Editing a nanobody against a Reichenbachiella lipocalin-like protein

Target, a lipocalin-like domain-containing protein from Reichenbachiella: MKKIYLTSLIIIAGLAFYACNSSNENTSKVSESLVGDWKVQWITYPDQSAPSNDSINYTMNGEMNILGNGKITINAFGYKNCIFGTDTLIHTLNWEVPSDTILNLTNDGDKYGIPYTIIELAENKVKLQLVEDVYLFLTK

Starting nanobody: EVQLVESGGGQVETGGSLRLSCQASGSIDSFRFMAWFRQRPGKEREFVATIFLQSDRTTYGSSVKGRFTISRDNAKSTVYLQMNSLKPEDTAVYYCYAQKFVDFSWGQGTQVTVSS

Modelled complex:
Amino acid sequence: MKKIYLTSLIIIAGLAFYACNSSNENTSKVSESLVGDWKVQWITYPDQSAPSNDSINYTMNGEMNILGNGKITINAFGYKNCIFGTDTLIHTLNWEVPSDTILNLTNDGDKYGIPYTIIELAENKVKLQLVEDVYLFLTK
Amino acid sequence: EVQLVESGGGQVETGGSLRLSCQASGSIDSFRFMAWFRQRPGKEREFVATIFLQSDRTTYGSSVKGRFTISRDNAKSTVYLQMNSLKPEDTAVYYCYAQKFVDFSWGQGTQVTVSS
């Protein structure tokens, strides 16, 4: 009884552990660093190129929950005087790291995603760029 | 779900011009921005031009600045890319991109070929 359980437990646990590690062989150090729950700012950087008399607030706050299973949940929060109102917007996407400098987000069934360039990657901070003057700042 | 349809691609000689169009299936009045990307042979997709639809601010990649112009017509739900002084290195598939808020869409792409 006890001997059979110990042998079966070790084999099952060992196989499950190696299978999980094997299924994650394509995960780079970049992917592992991205997994987690992040506070996010979507920033359209107001610079000298933006209209100076434009009262539109381009900064948006939210959360990104980046999961090891390849899913990402995005919660974007409204606030008083935000052009998007005070509602929370929720979106779920797939994510992948096709290179050390790209975080690609896709909808289900899409052939192409949106390739964020990773311009900074640290334990508690990630900076992403989509196009010139469009950034995402992730913090823990 | 916004669908984007590109048109206006084709073959042109060096120094020529083309105008690309990207028509959205619905109103673009509430979009954050629309953009053009391109994928040159053997290269990753790269940024070409952006128009911020709430302010009309435009931005350009350094290799196209001064030669390409992005513009829009909200009544037609369409964004344009005027491409002048075309070079062989501008040969690529050009993709329209739209971002509403957290939602985004890609077009299928249109081929531009610039011959010497």
């Amino acid at each position: 009884m006890k001997k059979i359980y110990l042998t079966s437990l070790i084999i099952i646990a060992g196989l499950a552990f190696y299978a999980c590690n094997s299924s994650n062989e394509n995960t780079s150090k970049v992917s592992e660093s991205l997994v987690g729950d992040w506070k996010v700012q979507w920033i359209t950087y107001p610079d000298q190129s933006a209209p100076s008399n434009d009262s539109i607030n381009y900064t948006m706050n939210g959360e990104m929950n980046i999961l090891g299973n390849g899913k990402i949940t995005i919660n974007a929060f409204g606030y008083k005087n935000c052009i998007f109102g005070t509602d929370t917007l929720i979106h779920t996407l797939n994510w992948e790291v096709p290179s050390d400098t790209i975080l690609n987000l896709t909808n289900d069934g899409d052939k192409y995603g949106i390739p964020y360039t990773i311009i900074e990657l640290a334990e508690n901070k990630v900076k992403l760029q989509l196009v010139e003057d469009v950034y995402l700042f992730l913090t823990k | 779900e916004v669908q984007l349809v590109e048109s206006g691609g084709g073959q042109v000689e060096t120094g020529g011009s083309l105008r690309l169009s990207c028509q959205a299936s619905g109103s673009i009045d509430s979009f954050r921005f629309m953009a053009w990307f391109r994928q040159r042979p053997g290269k990753e997709r790269e940024f070409v031009a952006t128009i911020f639809l709430q302010s009309d601010r435009t931005t350009y990649g350094s290799s196209v600045k001064g030669r390409f112009t992005i513009s829009r017509d909200n009544a037609k739900s369409t964004v344009y890319l005027q491409m002048n002084s075309l070079k062989p290195e501008d040969t690529a598939v050009y993709y329209c991109y739209a971002q509403k808020f957290v939602d985004f869409s890609w077009g299928q792409g249109t081929q531009v070929t610039v011959s010497s």

The site combines strand residues of the target, including T44, M60, L89, H91, I114, L130, V131 and V134, with loop residues such as Y58, F84, N107, D110 and D133. All structures and binding effects described here are computed, with none measured. Numbering runs sequentially along each chain and follows no antibody scheme.

Each candidate is made from, and compared with, the reference: the best design so far, initially the starting nanobody. Edited positions always belong to the binder.

1. What follows from R to K at position 57 in CDR2 and V to I at position 102 in CDR3? R57 forms a salt bridge with target D133, and V102 rests against target H91.

Prediction: Predicted affinity holds about level, and the reference stays. K57 keeps the salt bridge, touches target P46 and hydrogen-bonds to the backbone of target Y45, while I102 adds target W42 and I74. Both edits preserve side-chain character, which may explain why the added contacts change so little.

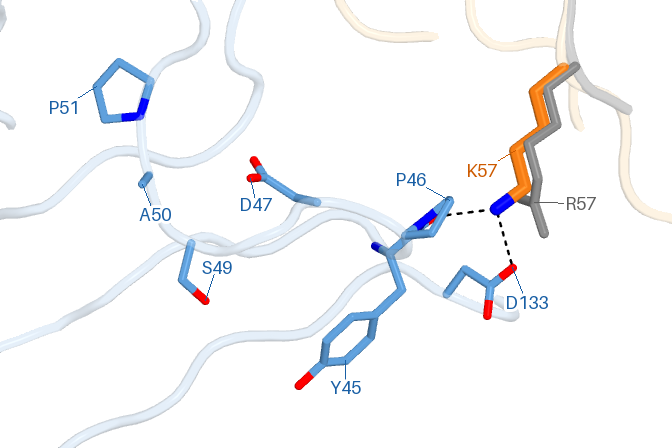
R to K at position 57 near target Y45, P46 and D133, with the old side chain gray, the new one orange and target residues blue. These views use one predicted model apiece and draw its polar contacts as dashes; the discussion ignores those that don't recur across predictions.

2. How does S to V at position 55 in CDR2 fare? S55 lies against target Y58 and hydrogen-bonds to it.

Prediction: There is little change in predicted affinity, so the edit is dropped. V55 still touches target Y58 but has no hydroxyl, suggesting that the serine's hydrogen bond is dispensable or offset by nonpolar contact.

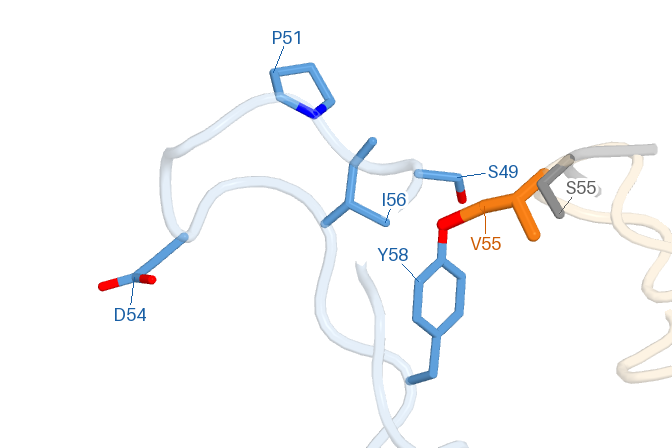
S to V at position 55, with target I56 and Y58.

3. What happens with F to Q at position 52 and R to N at position 57, both in CDR2? F52 contacts target T44 and V134, and R57 pairs with target D133.

Prediction: Predicted affinity is roughly unchanged, as is the reference. Q52 keeps target T44 and hydrogen-bonds to D133, while N57 meets target D47. The new bond may compensate for the lost salt bridge.

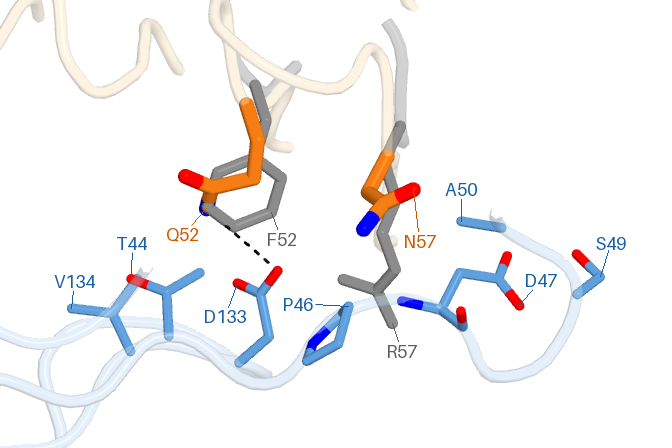
F to Q at position 52 and R to N at position 57, with target T44, D47, D133 and V134.

4. What is the effect of R to L at position 57 with Y to H at position 97 in CDR3? R57 bridges to target D133, and Y97 sits against target I114 and L130.

Prediction: Predicted affinity falls, and neither edit is kept. The candidate's placement is too uncertain to assign contacts. Leucine cannot bond to aspartate and histidine offers less nonpolar surface, so either edit could be responsible.

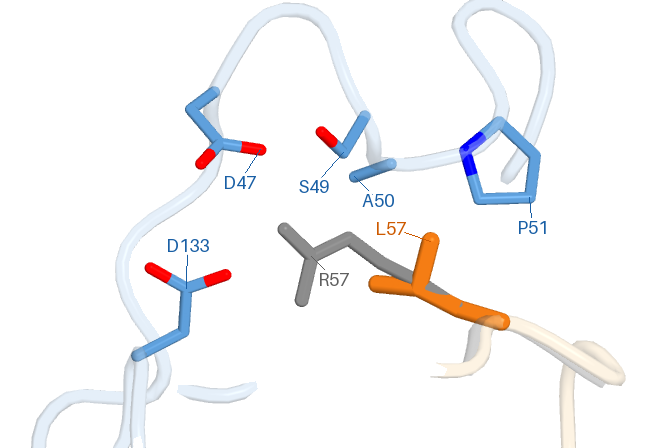
R to L at position 57, overlaid on the earlier design's pose, with target D47, P51 and D133.

5. How does the binder respond to F to R at position 52 and F to W at position 104 in CDR3? F52 touches target T44 and V134, while F104 touches target L93, G113 and I114.

Prediction: The pair is discarded because predicted affinity falls. No reliable binding geometry emerges. A charge beside target V134 or a bulkier ring beside I114 might fit poorly, but the effects cannot be separated.

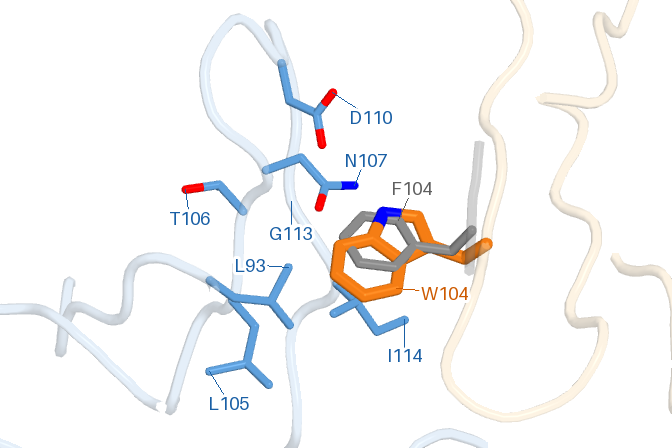
F to W at position 104, with target L93, G113 and I114.

6. What comes of F to V at position 33 in CDR1 and R to S at position 57? F33 covers target L130 and V134, and R57 forms its salt bridge with target D133.

Prediction: Predicted affinity falls, leaving the reference in place. The modelled complex is too doubtful to read contacts from. Both replacements are smaller and may fail to reach their former partners.

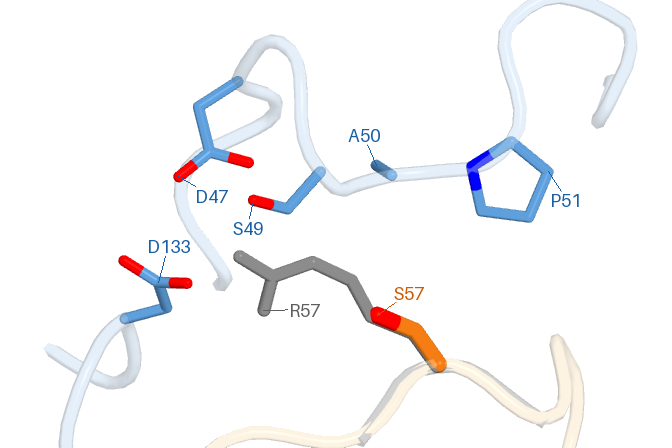
R to S at position 57, overlaid on the earlier design's pose, with target D47, P51 and D133.

7. What follows from S to D at position 55 and F to H at position 104? S55 hydrogen-bonds to target Y58, and F104 lies against target L93, G113 and I114.

Prediction: Predicted affinity rises sharply, and this candidate becomes the reference. D55 hydrogen-bonds to target Y45. H104 retains target G113 and I114 and adds a hydrogen bond to D110, while binder W106 gains target P115. A ring that can both pack and bond plausibly suits this partly polar patch, though the gain belongs to the pair.

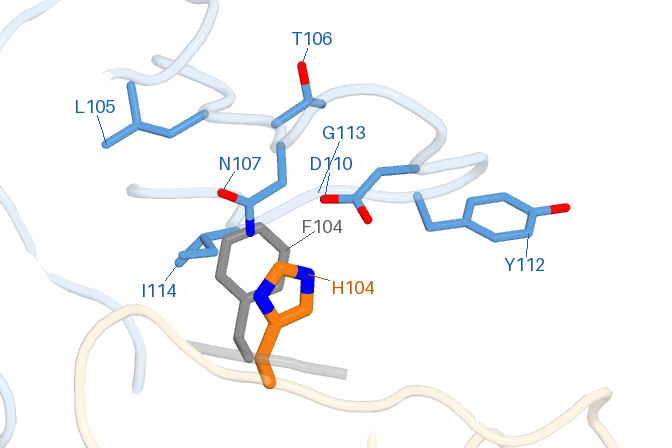
F to H at position 104, with target D110, G113 and I114.

8. How do D to E at position 55 and R to S at position 57 fare? D55 hydrogen-bonds to target Y45, which R57 also touches while pairing with target D133.

Prediction: Predicted affinity falls steeply, and both edits are dropped. The binder's position on the target is unresolved. The longer acid may misplace its carboxylate, or serine may be too short to replace arginine.

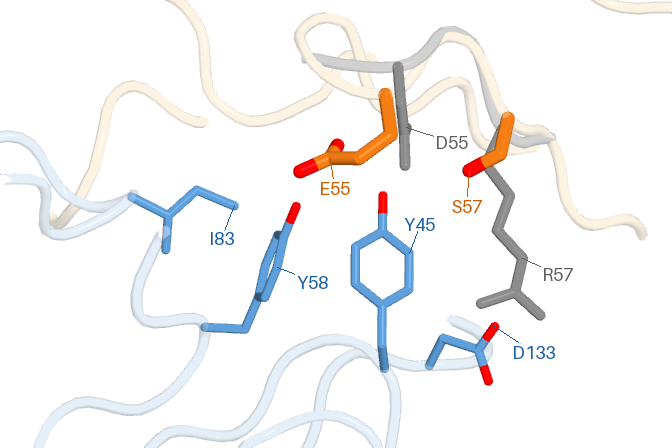
D to E at position 55 and R to S at position 57, overlaid on the earlier design's pose, with target Y45, Y58 and D133.

9. What happens with R to M at position 32 in CDR1 and R to Y at position 57? R32 contacts target F84, while R57 touches target Y45 and bridges to D133.

Prediction: Predicted affinity rises, making this the new reference. M32 only grazes target T44, Y58 and V134. Y57 lies along target P46, D47 and P51, hydrogen-bonding to D133 and the D47 backbone. The binder shifts: its Q54, Y97 and Q99 gain target Y58, I114 and L130 respectively, while its W106 loses target P115 and a bond to the G113 backbone. Tyrosine's mix of packing and bonding may help, but so may the methionine or the shift.

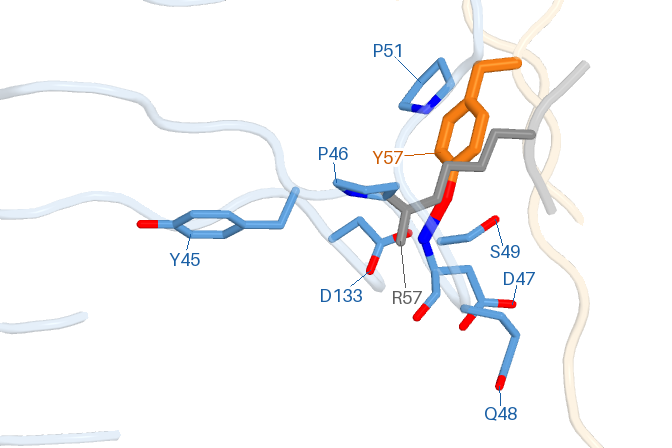
R to Y at position 57, with target P46, D47, P51 and D133.

10. What is the effect of Y to L at position 57 with D to N at position 103 in CDR3? Y57 packs along the target's P46 loop and bonds to D47 and D133. D103 touches target H91 and hydrogen-bonds to it and to N107.

Prediction: The reference stands, as predicted affinity falls. N103 keeps the same partners, whereas L57 merely brushes target P46 and D133. Losing the tyrosine looks the likelier cause, although removing the charge at position 103 could also matter.

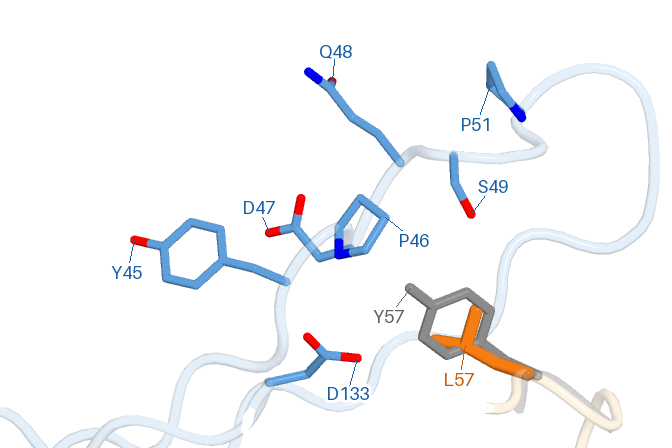
Y to L at position 57, with target P46, D47, P51 and D133.

11. What comes of T to G at position 59 in CDR2 and F to Y at position 101 in CDR3? T59 lightly contacts target E132 and D133, and F101 nestles among target M60, I83, F84 and L89.

Prediction: Predicted affinity falls heavily, and neither edit survives. Y101 keeps the same neighbours, G59 skims target D133, and binder D55 loses a hydrogen bond to target Y58. These small changes do not explain so large a drop. A hydroxyl in a nonpolar pocket or a more flexible backbone might contribute.

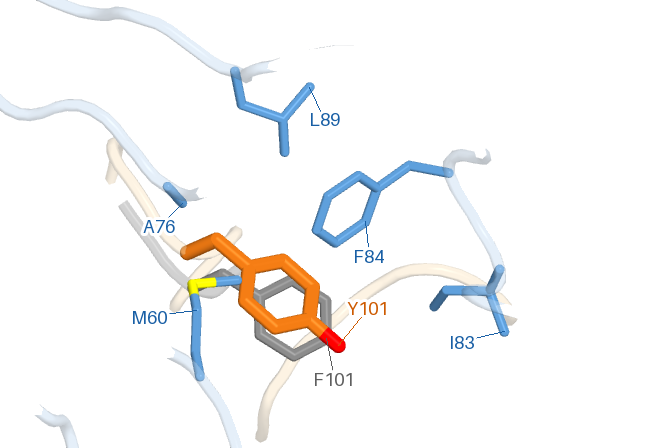
F to Y at position 101, with target M60, I83, F84 and L89.

12. How do Y to R at position 57 and V to T at position 102 fare? Y57 contacts target P46, D47, P51 and D133, while V102 touches target I74, A76, L89, I90 and H91.

Prediction: Predicted affinity falls a long way, so the reference remains. R57 restores the salt bridge to target D133 but gives up the loop packing. T102 loses target I90 and H91, and binder F101 trades target I83 for W42 and A76. Both the missing ring and a hydroxyl among mostly nonpolar neighbours are plausible costs.

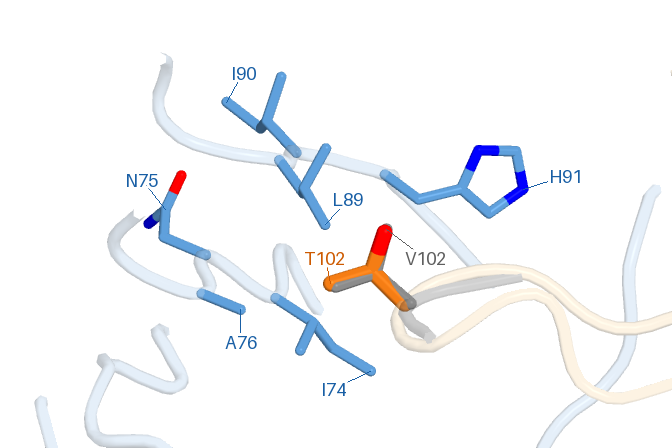
V to T at position 102, with target I74, A76, L89, I90 and H91.

13. What follows from M to W at position 32 and F to L at position 33? M32 is in faint contact with target T44, Y58 and V134, and F33 rests on target L130 and V131.

Prediction: Predicted affinity falls, and the edits are set aside. W32 meets target W42, F84 and V134, but L33 only just reaches target L130 and V134, and binder Q99 loses L130. Thinner coverage of this hydrophobic patch may outweigh whatever tryptophan adds.

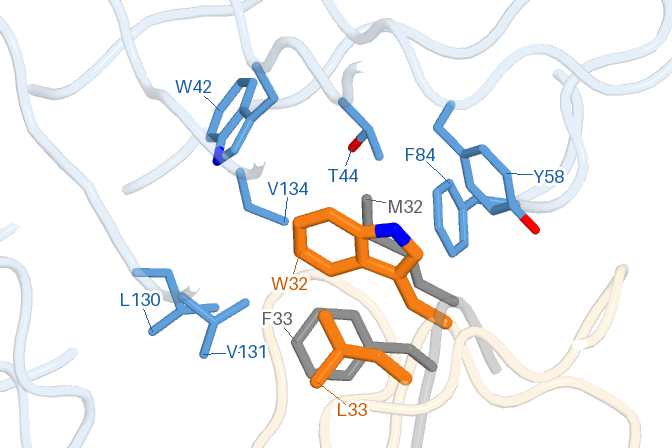
M to W at position 32 and F to L at position 33, with target W42, F84, L130, V131 and V134.

14. What happens with H to Y at position 104? H104 touches target I114, and its backbone hydrogen-bonds to target N107.

Prediction: Predicted affinity rises, and the edit enters the reference. Y104 spans target T106, N107, G113 and I114, hydrogen-bonding to D110 and the N107 backbone. Binder F37 gains target P115, binder Y97 trades I114 for P115, and binder W106 regains its bond to the G113 backbone. This edit alone earns the credit, probably because a larger ring and its hydroxyl serve both the nonpolar and polar neighbours.

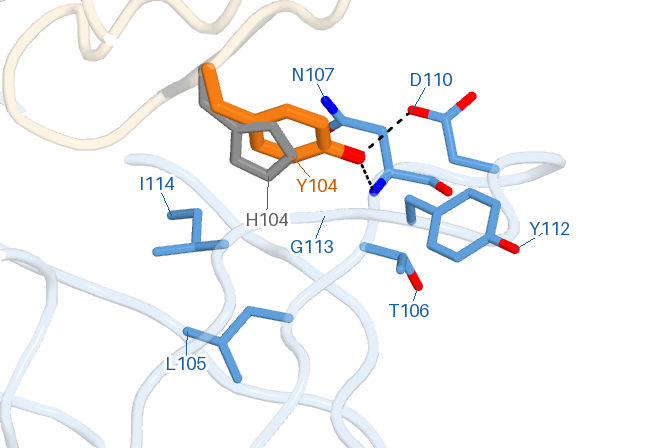
H to Y at position 104, with target T106, N107, D110, G113 and I114.

15. What is the effect of F to Y at position 33 with V to L at position 102? F33 contacts target L130 and V131, and V102 contacts target I74, L89 and H91.

Prediction: Neither edit is retained, since predicted affinity falls. Y33 keeps its partners, but L102 loses target L89. Binder Q54 loses target I56 and binder D55 loses Y58, although binder M32 and F101 gain contacts. The added hydroxyl or leucine's different branching may unsettle the fit.

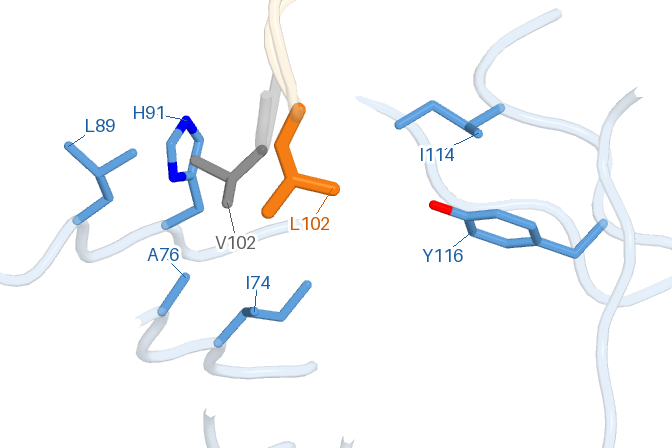
V to L at position 102, with target I74, L89 and H91.

16. What comes of Y to E at position 104? Y104 lies across target T106, N107, G113 and I114 and bonds to D110 and the N107 backbone.

Prediction: Predicted affinity falls sharply, and Y104 stays. E104 still touches target G113 and I114 and bonds to N107, but it brings a negative charge close to D110. Binder F37 and Y97 both lose target P115. Repulsion and the loss of the ring probably act together.

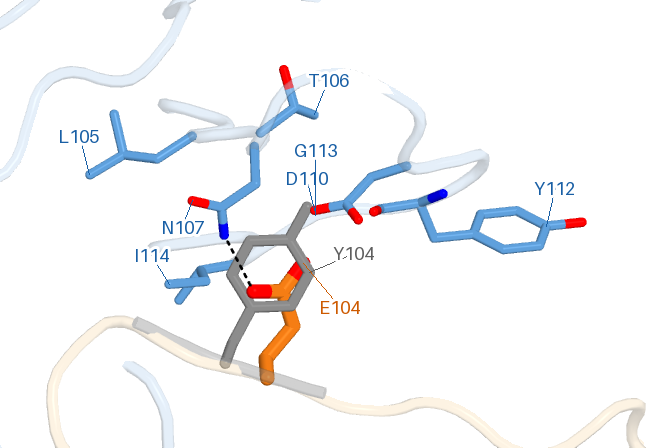
Y to E at position 104, with target N107, D110, G113 and I114.

The best design is candidate 14, which carries M32, D55, Y57 and Y104. Its predicted affinity is far above that of the start, and its interface is modelled with confidence.

Final nanobody: EVQLVESGGGQVETGGSLRLSCQASGSIDSFMFMAWFRQRPGKEREFVATIFLQDDYTTYGSSVKGRFTISRDNAKSTVYLQMNSLKPEDTAVYYCYAQKFVDYSWGQGTQVTVSS

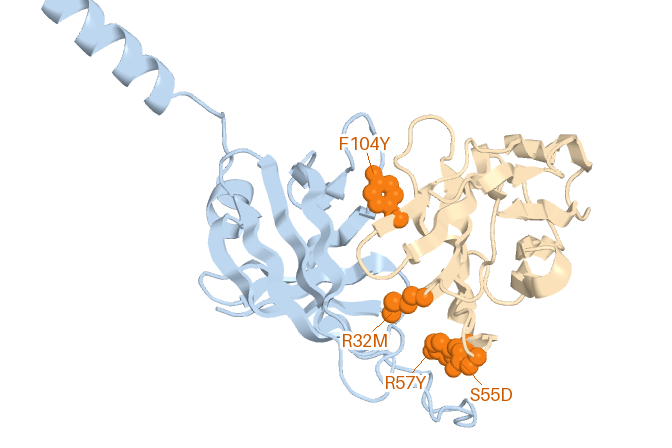
The final complex, with the target pale blue, the binder pale orange and side chains that differ from the start as orange spheres.

The predictions favor aromatic side chains that also hydrogen-bond where the target mixes nonpolar surface with acidic residues. The clearest case is tyrosine at binder position 104, between target I114, N107 and D110, where glutamate is to be avoided. With evidence only from paired edits, they also favor tyrosine at position 57, touching target P46 and bonding to D133, alongside methionine at 32 and aspartate at 55 near target Y58. Candidates with leucine or serine at 57 consistently lose predicted affinity.

On the hydrophobic patches, the predictions favor keeping binder F33 against target L130 and V131, F101 among target M60, I83, F84 and L89, and V102 against target I74, L89 and H91. Shrinking position 33 or adding a hydroxyl at any of these positions accompanies a predicted loss, though always with a second edit. Binder F52, D103 and framework residues F37, R45, F47 and W106 complete much of the modelled interface, of which the framework contacts remain untested by edits.